# Mutating an antibody Fv against a Trm112 family protein

The target is a Trm112 family protein from Nitrosopumilus sp.: MKKKMMEILVCPIDKHFPLEIFESNSKKDLVIEGALYCSECSRFYPILEEIPILLPDELRDKKQDLAFLENNKKILPEKIVNNALPWHL

The starting Fv, with VH and VL each numbered sequentially: VH: QVQLQQSGAELAKPGASVNLSCKASGYTFTKYLLHWVKQRPGQGLEWIGYIYPKRDITSYNQQFKDKATLTADKSSSTAYMQLSRLTYEDSSVYYCARLLTLNSDDPDSGEVWGTGTTVTVSS VL: DVLMTQIPLSLPVSLGDQASISCRSSQNGLKRILGKYIEWYLQKPGQSPKLLIYKASNRYSGVPDRFSGSGSGTDFTLKISRVEAEDLGVYYCFQILFLPGTFGSGTKLEIK

Folding the sequences together gives this model.
């Protein structure tokens, strides 16, 4: 995901802007892995393989999301890992 | 027993509007996205958009943003699609669908399609 | 928008033949995550589409085991090991990882 996309990305649940970004793996302006966070609804959205998974809960894969959190728990903030919606550790 | 019951065929003139309905039964209407799909005679499928009835949130394919308006009535478990400023190219079958959810813990994860509503635009 | 290109557009077969249908994403590079959002549908004449395969390779409930899906990255394949008359119709691949959701152009499976 190119970082300048943060200028246009909104929460798919409440259209909140801007989203917060947390980078786990990045190169310059390219985020390879990380998370987006909506401060209004407290949802997180993984960035996997440069792709932001900006989808409503029904289109999210719970097992994949929990594995993402487990793999990134040392880098991502507690509000995402332990407290975010739609699910957390 | 999960069903999506779509309204009957529509015949309209160019420039008019029509309102298509999709009534859900056998599941919690507000919990799931409801998608709309267009198919012209002898053509492929085109994704129009979805509505999330719980929050009244919509997502549209840009091609349909000025053509289709998606709404939902929670009290009747019915979704609506209004097609405006009809042209001959709007003559199609229109489906509503609940698609497969990827959340394995959801007891209502199955996909279901309506039978389609035929819209014919003719002078 | 992510384009889903299907090949072939028409696939004439004899009953009992193996059939293979390809779907390629316009998404750049190898993206393993895209496969988690790839579905295959069959639409028989006069019917609504019906789900066959989800997550690129998982058969939906009630789908015969002669249907199989495979692929990763940008390239996905649906195979039918022995075509039966009830398998005739139009096959669509579908993705919704990238909004808007996009269907492939369709592949018509028909008798020679």
């Amino acid at each position: 995901m190119k970082k300048k996309m943060m200028e246009i990305l909104v929460c798919p649940i409440d259209k909140h802007f801007p989203l917060e970004i947390f980078e786990s793996n990045s190169k310059k302006d390219l985020v390879i892995e990380g998370a987006l966070y909506c401060s209004e609804c407290s949802r997180f959205y993984p960035i996997l393989e440069e792709i932001p998974i900006l989808l409503p809960d029904e289109l999210r894969d719970k097992k994949q999301d929990l594995a993402f959190l487990e793999n990134n728990k040392k880098i991502l903030p507690e509000k995402i890992v332990n407290n975010a919606l739609p699910w957390h550790l | 027993q999960v069903q999506l019951q779509q309204s009957g065929a529509e015949l309209a003139k160019p420039g008019a509007s029509v309102n298509l309905s999709c009534k859900a039964s056998g599941y919690t209407f507000t919990k799931y996205l409801l998608h709309w799909v267009k198919q012209r005679p002898g053509q492929g499928l085109e994704w129009i958009g979805y509505i999330y009835p719980k929050r009244d949130i919509t997502s549209y394919n840009q091609q349909f943003k000025d053509k289709a308006t998606l709404t939902a009535d929670k009290s009747s478990s019915t979704a609506y699609m209004q097609l405006s400023r009809l042209t001959y190219e709007d003559s199609s079958v229109y489906y509503c669908a609940r698609l497969l959810t990827l959340n394995s813990d959801d007891p209502d994860s199955g996909e279901v399609w309506g039978t389609g509503t035929t819209v014919t635009v003719s002078s | 928008d992510v384009l889903m290109t299907q090949i072939p557009l028409s696939l004439p077969v004899s009953l009992g033949d193996q059939a293979s249908i390809s779907c390629r994403s316009s998404q750049n590079g190898l993206k393993r995550i895209l496969g988690k959002y790839i579905e295959w549908y069959l639409q028989k004449p006069g019917q609504s589409p019906k789900l066959l395969i989800y997550k690129a390779s998982n058969r939906y409930s009630g789908v015969p085991d002669r249907f199989s899906g495979s692929g990763s990255g940008t390239d996905f394949t649906l195979k039918i090991s022995r075509v039966e008359a009830e398998d005739l119709g139009v096959y669509y691949c579908f993705q919704i990882l990238f909004l808007p959701g996009t269907f492939g152009s369709g592949t018509k499976l028909e008798i020679k």

All structures here are predicted, and every change in binding is a computational model's assessment of those structures rather than a measurement.

## Trial 1: VL K36V

Q: VL K36, in CDR-L1, only grazes target D61 and Q64. What does a valine do in its place?

A: Predicted affinity is higher, so this variant becomes the parent, the design on which further mutations are made. V36 packs against target D61, and VL R32 gains a salt bridge to target E49. A compact side chain probably settles here more easily than a long, flexible lysine.

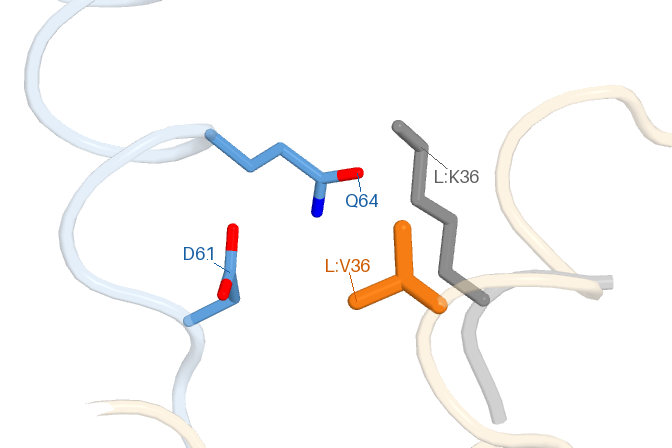
VL K36V near target D61 and Q64, with the old side chain in gray, the new one in orange and target residues in blue. Dashes in these pictures mark polar contacts in a single prediction; the text goes by what most predictions agree on, which may be fewer bonds.

## Trial 2: VL Y37F

Q: VL Y37 rests on target L55 and hydrogen-bonds to target Q64. What happens when phenylalanine takes away its hydroxyl?

A: The variant underperforms in silico, and the parent stays. F37 still meets L55, but the bond to Q64 is gone, and VH L102 loses contact with target L59. The hydroxyl seems to help position this part of the interface.

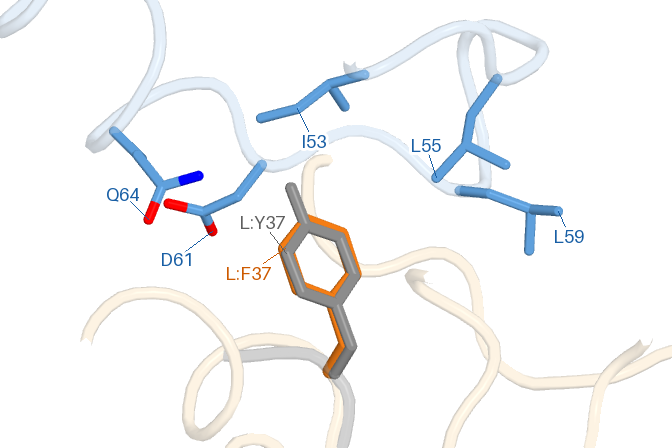
VL Y37F with target I53, L55, L59, D61 and Q64.

## Trial 3: VL K55R

Q: VL K55, in CDR-L2, forms a salt bridge with target D61. How does arginine, also positive, compare?

A: Predicted affinity is far lower, and the mutation is dropped. The model cannot place this variant on the target with confidence, so there are no new contacts to read. Arginine's broader tip may not fit where lysine's amine does.

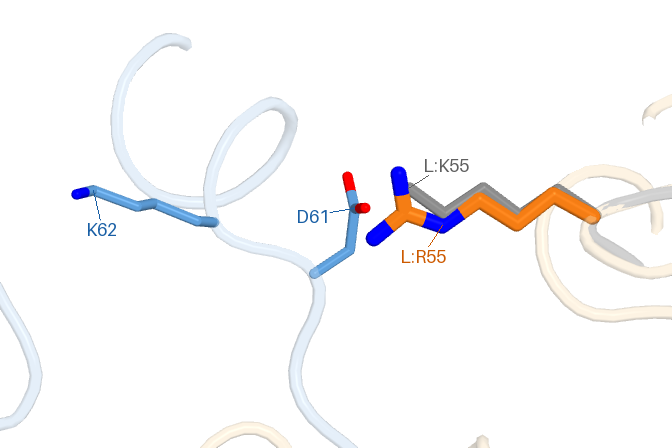
VL K55R overlaid on the parent's pose, beside target D61 and K62.

## Trial 4: VH L33W

Q: VH L33, in CDR-H1, lies against target P56, E58 and L59, and its backbone hydrogen-bonds to E58. What comes of a much larger tryptophan?

A: It underperforms by a wide margin in silico, so leucine stays. W33 keeps P56 and E58 and reaches target I13, but gives up L59. VH I57 also comes off target K15, and VL L99 off target L55. The bulky ring probably disturbs a close fit across both chains.

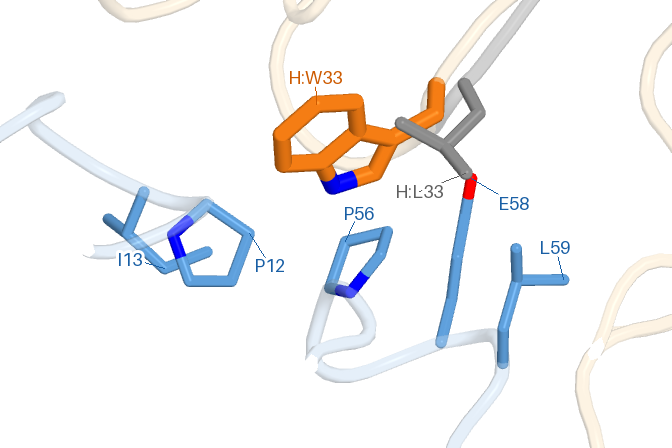
VH L33W with target P12, I13, P56, E58 and L59.

## Trial 5: VH Y52F

Q: VH Y52, in CDR-H2, just brushes target I13. How does phenylalanine fare there?

A: Predicted affinity is much lower, and the parent is unchanged. F52 has no consistent contact with the target. Losing so faint a touch does not explain so large a drop.

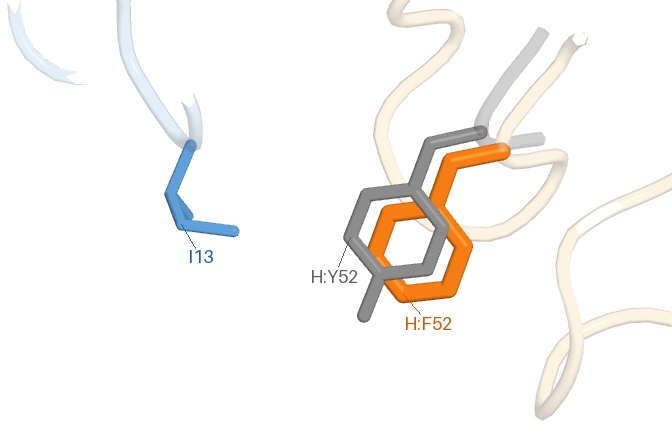
VH Y52F beside target I13.

## Trial 6: VH L33V

Q: Back at VH L33, which covers target P56, E58 and L59, what does the smaller valine do?

A: This variant badly underperforms in silico and is set aside. No reliable pose emerges. Valine may be too short to span the patch; taken with the tryptophan result, that suggests a site suited to leucine's size and shape.

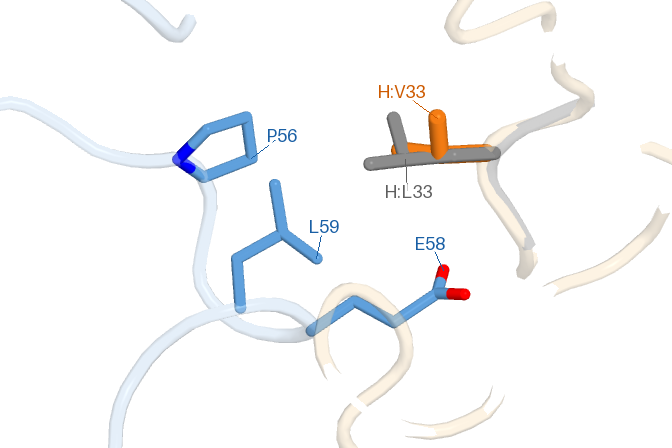
VH L33V overlaid on the parent's pose, with target P56, E58 and L59.

## Trial 7: VH R55H

Q: VH R55, in CDR-H2, packs against target I13 and sits near target R43. What is the effect of histidine?

A: The variant outperforms in silico and becomes the parent. H55 keeps the I13 contact and, being mostly neutral, probably relieves repulsion from R43. VH Y52 now packs against I13 too, and VH T101 gains a hydrogen bond to the target E58 backbone, although VL R32 loses its salt bridge to target E49.

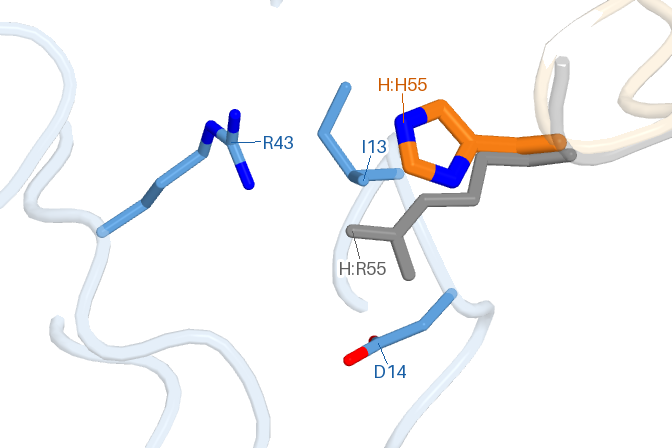
VH R55H with target I13, D14 and R43.

## Trial 8: VL V36R

Q: VL V36 sits against the acidic target D61. What happens with a positively charged arginine there?

A: Predicted affinity is lower, so valine remains. R36 does form a salt bridge with D61, and it both touches and hydrogen-bonds to target Q64, while VL K31 and I33 rearrange their bonds to target E49. These contacts alone would not suggest a loss. Since lysine also trails valine, ordering and desolvating a long charged side chain may cost more than it returns here.

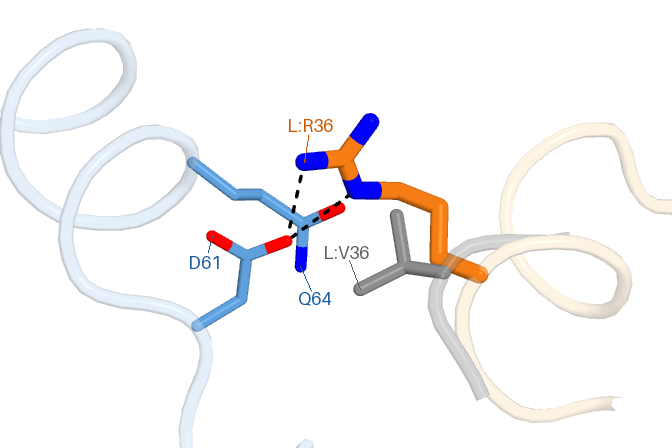
VL V36R with target D61 and Q64.

## Trial 9: VL Y37F

Q: VL Y37 still contacts target L55 and hydrogen-bonds to target Q64. How does phenylalanine do now that the parent carries VH R55H?

A: Once again it underperforms in silico and is not kept. F37 only skims target I53, L55, L59 and Q64. VL R32 regains its salt bridge to target E49 and VL I33 reaches Q64, but VL K31 loses its backbone bond to E49. The same result in both backgrounds supports a role for the hydroxyl.

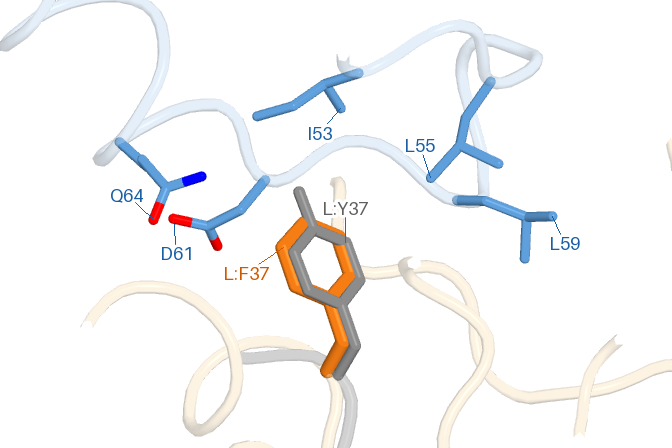
VL Y37F among target I53, L55, L59, D61 and Q64.

## Trial 10: VH T101S

Q: VH T101, in CDR-H3, touches target E58 and hydrogen-bonds to its backbone. What changes with serine, which has the hydroxyl but no methyl?

A: Predicted affinity is higher, and this is the new parent. S101 preserves both interactions. VH N103 now packs against E58 as well, while VH L102 leaves target D61. Removing the methyl may give the loop room to settle around E58.

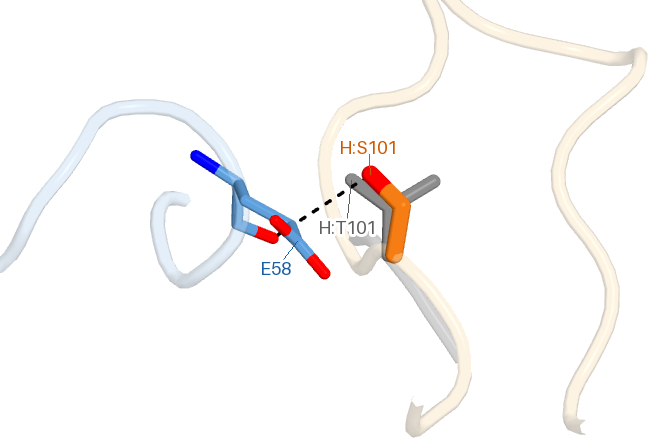
VH T101S beside target E58.

## Trial 11: VL G101A

Q: VL G101, in CDR-L3, has no lasting contact with the target. What does alanine do there?

A: It outperforms the parent in silico and is carried forward. A101 makes no lasting contact either, so the contacts offer no explanation. Alanine restricts the backbone more than glycine does and might steady the loop.

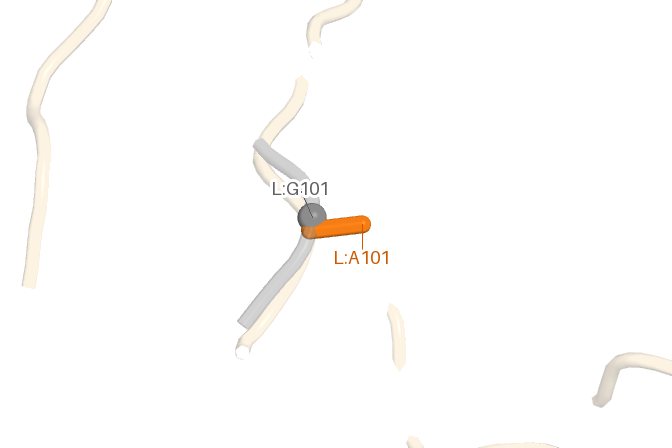
VL G101A, with no target residue close enough to be drawn.

## Trial 12: VL Y37L

Q: VL Y37 puts its ring on target L55 and its hydroxyl on target Q64. How does leucine, hydrophobic but not aromatic, compare?

A: The variant has far lower predicted affinity and is discarded. L37 trades both contacts for packing against target D61. VH N103 loses its packing with target E58 and its backbone bond to target R60, and VL R32 loses its backbone bond to target E49. The tyrosine appears to support neighboring loops on both chains.

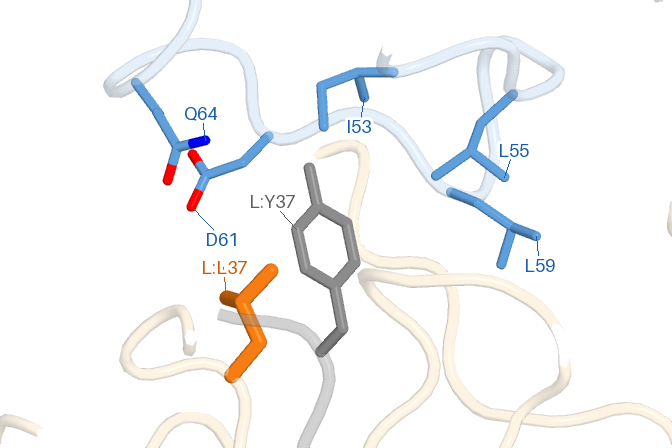
VL Y37L with target I53, L55, L59, D61 and Q64.

## Trial 13: VL I33N

Q: VL I33, in CDR-L1, nestles against target L48, E49 and I51. What follows from a polar asparagine?

A: It underperforms heavily in silico, so isoleucine stays. N33 leaves that patch for target Q64, and VL L30 takes over contacts with L48 and E49. An amide is probably a poor match for the greasy L48 and I51, and the rearranged loop does not make up the difference.

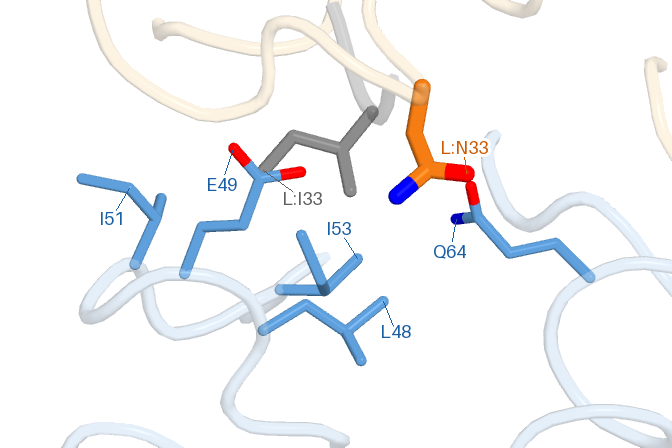
VL I33N with target L48, E49, I51, I53 and Q64.

## Trial 14: VH D105Y

Q: VH D105, in CDR-H3, lies against target K62 and forms a salt bridge with it. What does tyrosine bring?

A: Predicted affinity is far lower, and the parent stands. The model finds no convincing arrangement for the complex. Tyrosine removes the charge that pairs with K62 and adds bulk, and either change could be responsible.

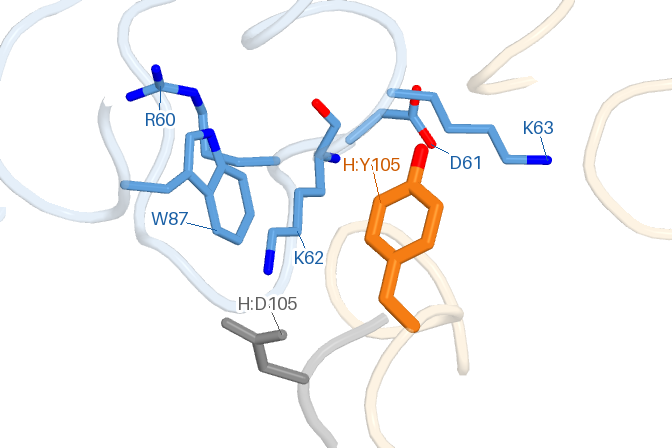
VH D105Y overlaid on the parent's pose, with target R60, D61, K62, K63 and W87.

## Trial 15: VH L102P

Q: VH L102 touches target L59, and its backbone hydrogen-bonds to the backbone of target E58. How does proline behave here?

A: In silico it greatly underperforms, and leucine is retained. P102 contacts target L59, R60 and D61, but the E58 bond disappears. VH L33 loses its own bond to E58, and VH N103 loses its E58 packing and its bond to R60. Proline has no backbone NH and constrains the chain, which likely upsets the pairing between the loops.

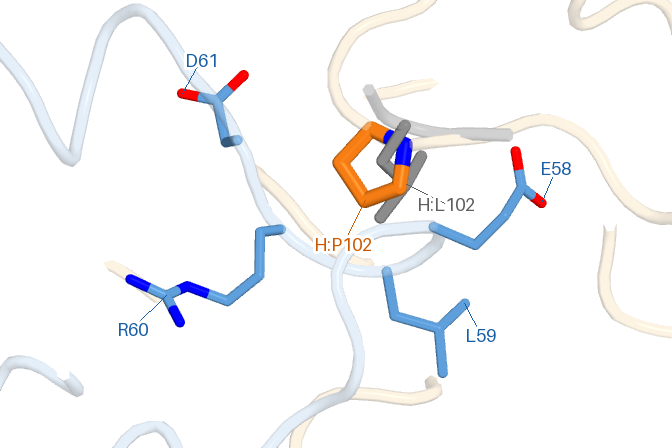
VH L102P with target E58, L59, R60 and D61.

## Trial 16: VL Y37H

Q: Histidine, like tyrosine, is aromatic and can hydrogen-bond. What happens when it replaces VL Y37, the partner of target L55 and Q64?

A: Predicted affinity is much lower, so tyrosine stays. H37 makes only glancing contact with target L55 and L59, and no bond to Q64. VH N103 again loses its packing with target E58 and its bond to target R60, and VL K31 loses its backbone bond to target E49. Histidine is probably too short to link L55 and Q64.

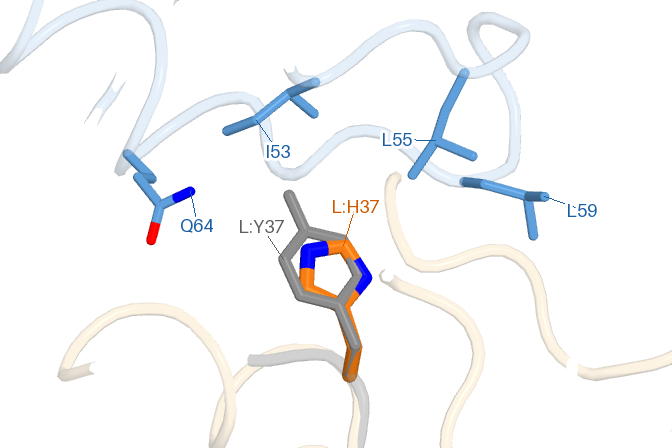
VL Y37H with target I53, L55, L59 and Q64.

## Trial 17: VL L97I

Q: VL L97, in CDR-L3, lightly touches target I51, I53 and L55. What does its isomer isoleucine do?

A: The swap underperforms sharply in silico and is left behind. I97 grazes only I53 and L55. VL Y37 comes off L55, VH I57 comes off target I13, and VL K31 picks up I51 while changing how it bonds to target E49. The residue's own contacts explain little, but branching next to the backbone may nudge its neighbors out of place.

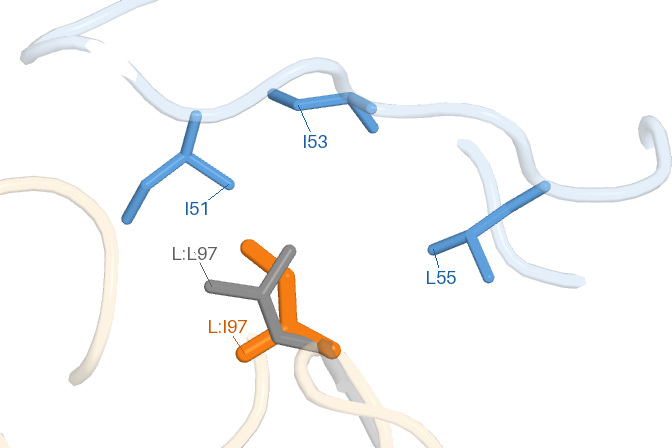
VL L97I with target I51, I53 and L55.

## Trial 18: VH N103F

Q: VH N103 packs against target E58 and W87, and its backbone pairs with those of target E58 and R60. What is the result of phenylalanine?

A: Predicted affinity is far lower, and the parent is kept. The Fv shifts on the target, with F103 landing on target P12. VH H55 leaves target I13, VH D105 loses its salt bridge to target K62, and VL K31 loses its backbone bond to target E49. The ring probably cannot fit where the small amide sits.

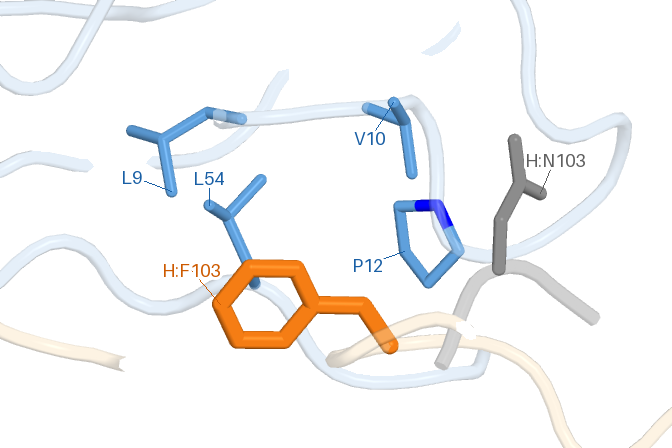
VH N103F, with the parent overlaid on the variant's pose, near target L9, V10, P12 and L54.

## The final design

The best design is the parent from trial 11, carrying VH R55H + VH T101S + VL K36V + VL G101A. Its predicted affinity is far higher than the starting Fv's, and its interface is modelled with confidence.

Its sequence is: VH: QVQLQQSGAELAKPGASVNLSCKASGYTFTKYLLHWVKQRPGQGLEWIGYIYPKHDITSYNQQFKDKATLTADKSSSTAYMQLSRLTYEDSSVYYCARLLSLNSDDPDSGEVWGTGTTVTVSS VL: DVLMTQIPLSLPVSLGDQASISCRSSQNGLKRILGVYIEWYLQKPGQSPKLLIYKASNRYSGVPDRFSGSGSGTDFTLKISRVEAEDLGVYYCFQILFLPATFGSGTKLEIK

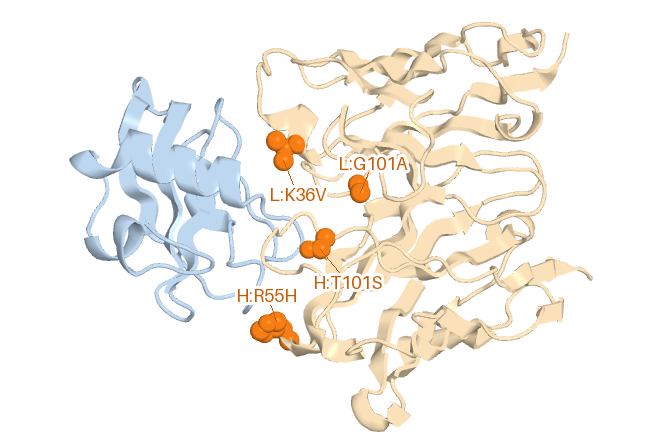
The final complex, with the target in pale blue, the Fv in pale orange and the side chains that differ from the start as orange spheres.

## What this target wants

The predictions favor a binder that closely follows the target loop from L55 to D61, centered on E58. VH L102 and N103 pair with that loop's backbone, VH 101 offers a hydroxyl, better as serine than threonine, and leucine at VH 33 covers target P56, E58 and L59. Proline at VH 102, phenylalanine at VH 103, and tryptophan or valine at VH 33 are all strongly disfavored.

On the VL side, the model prefers hydrophobic I33 against target L48 and I51, and tyrosine at 37, the only residue tried that both packs on target L55 and bonds to target Q64.

Charge is favored selectively: VL K55 pairs with target D61, and VH D105 with target K62. Histidine does better than arginine at VH 55, near target R43, and valine does better than lysine or arginine at VL 36.

Positions with little direct contact also count in these predictions. Alanine is preferred to glycine at VL 101, while VH Y52F, VL L97I and the charge-preserving VL K55R are best avoided, however conservative they look.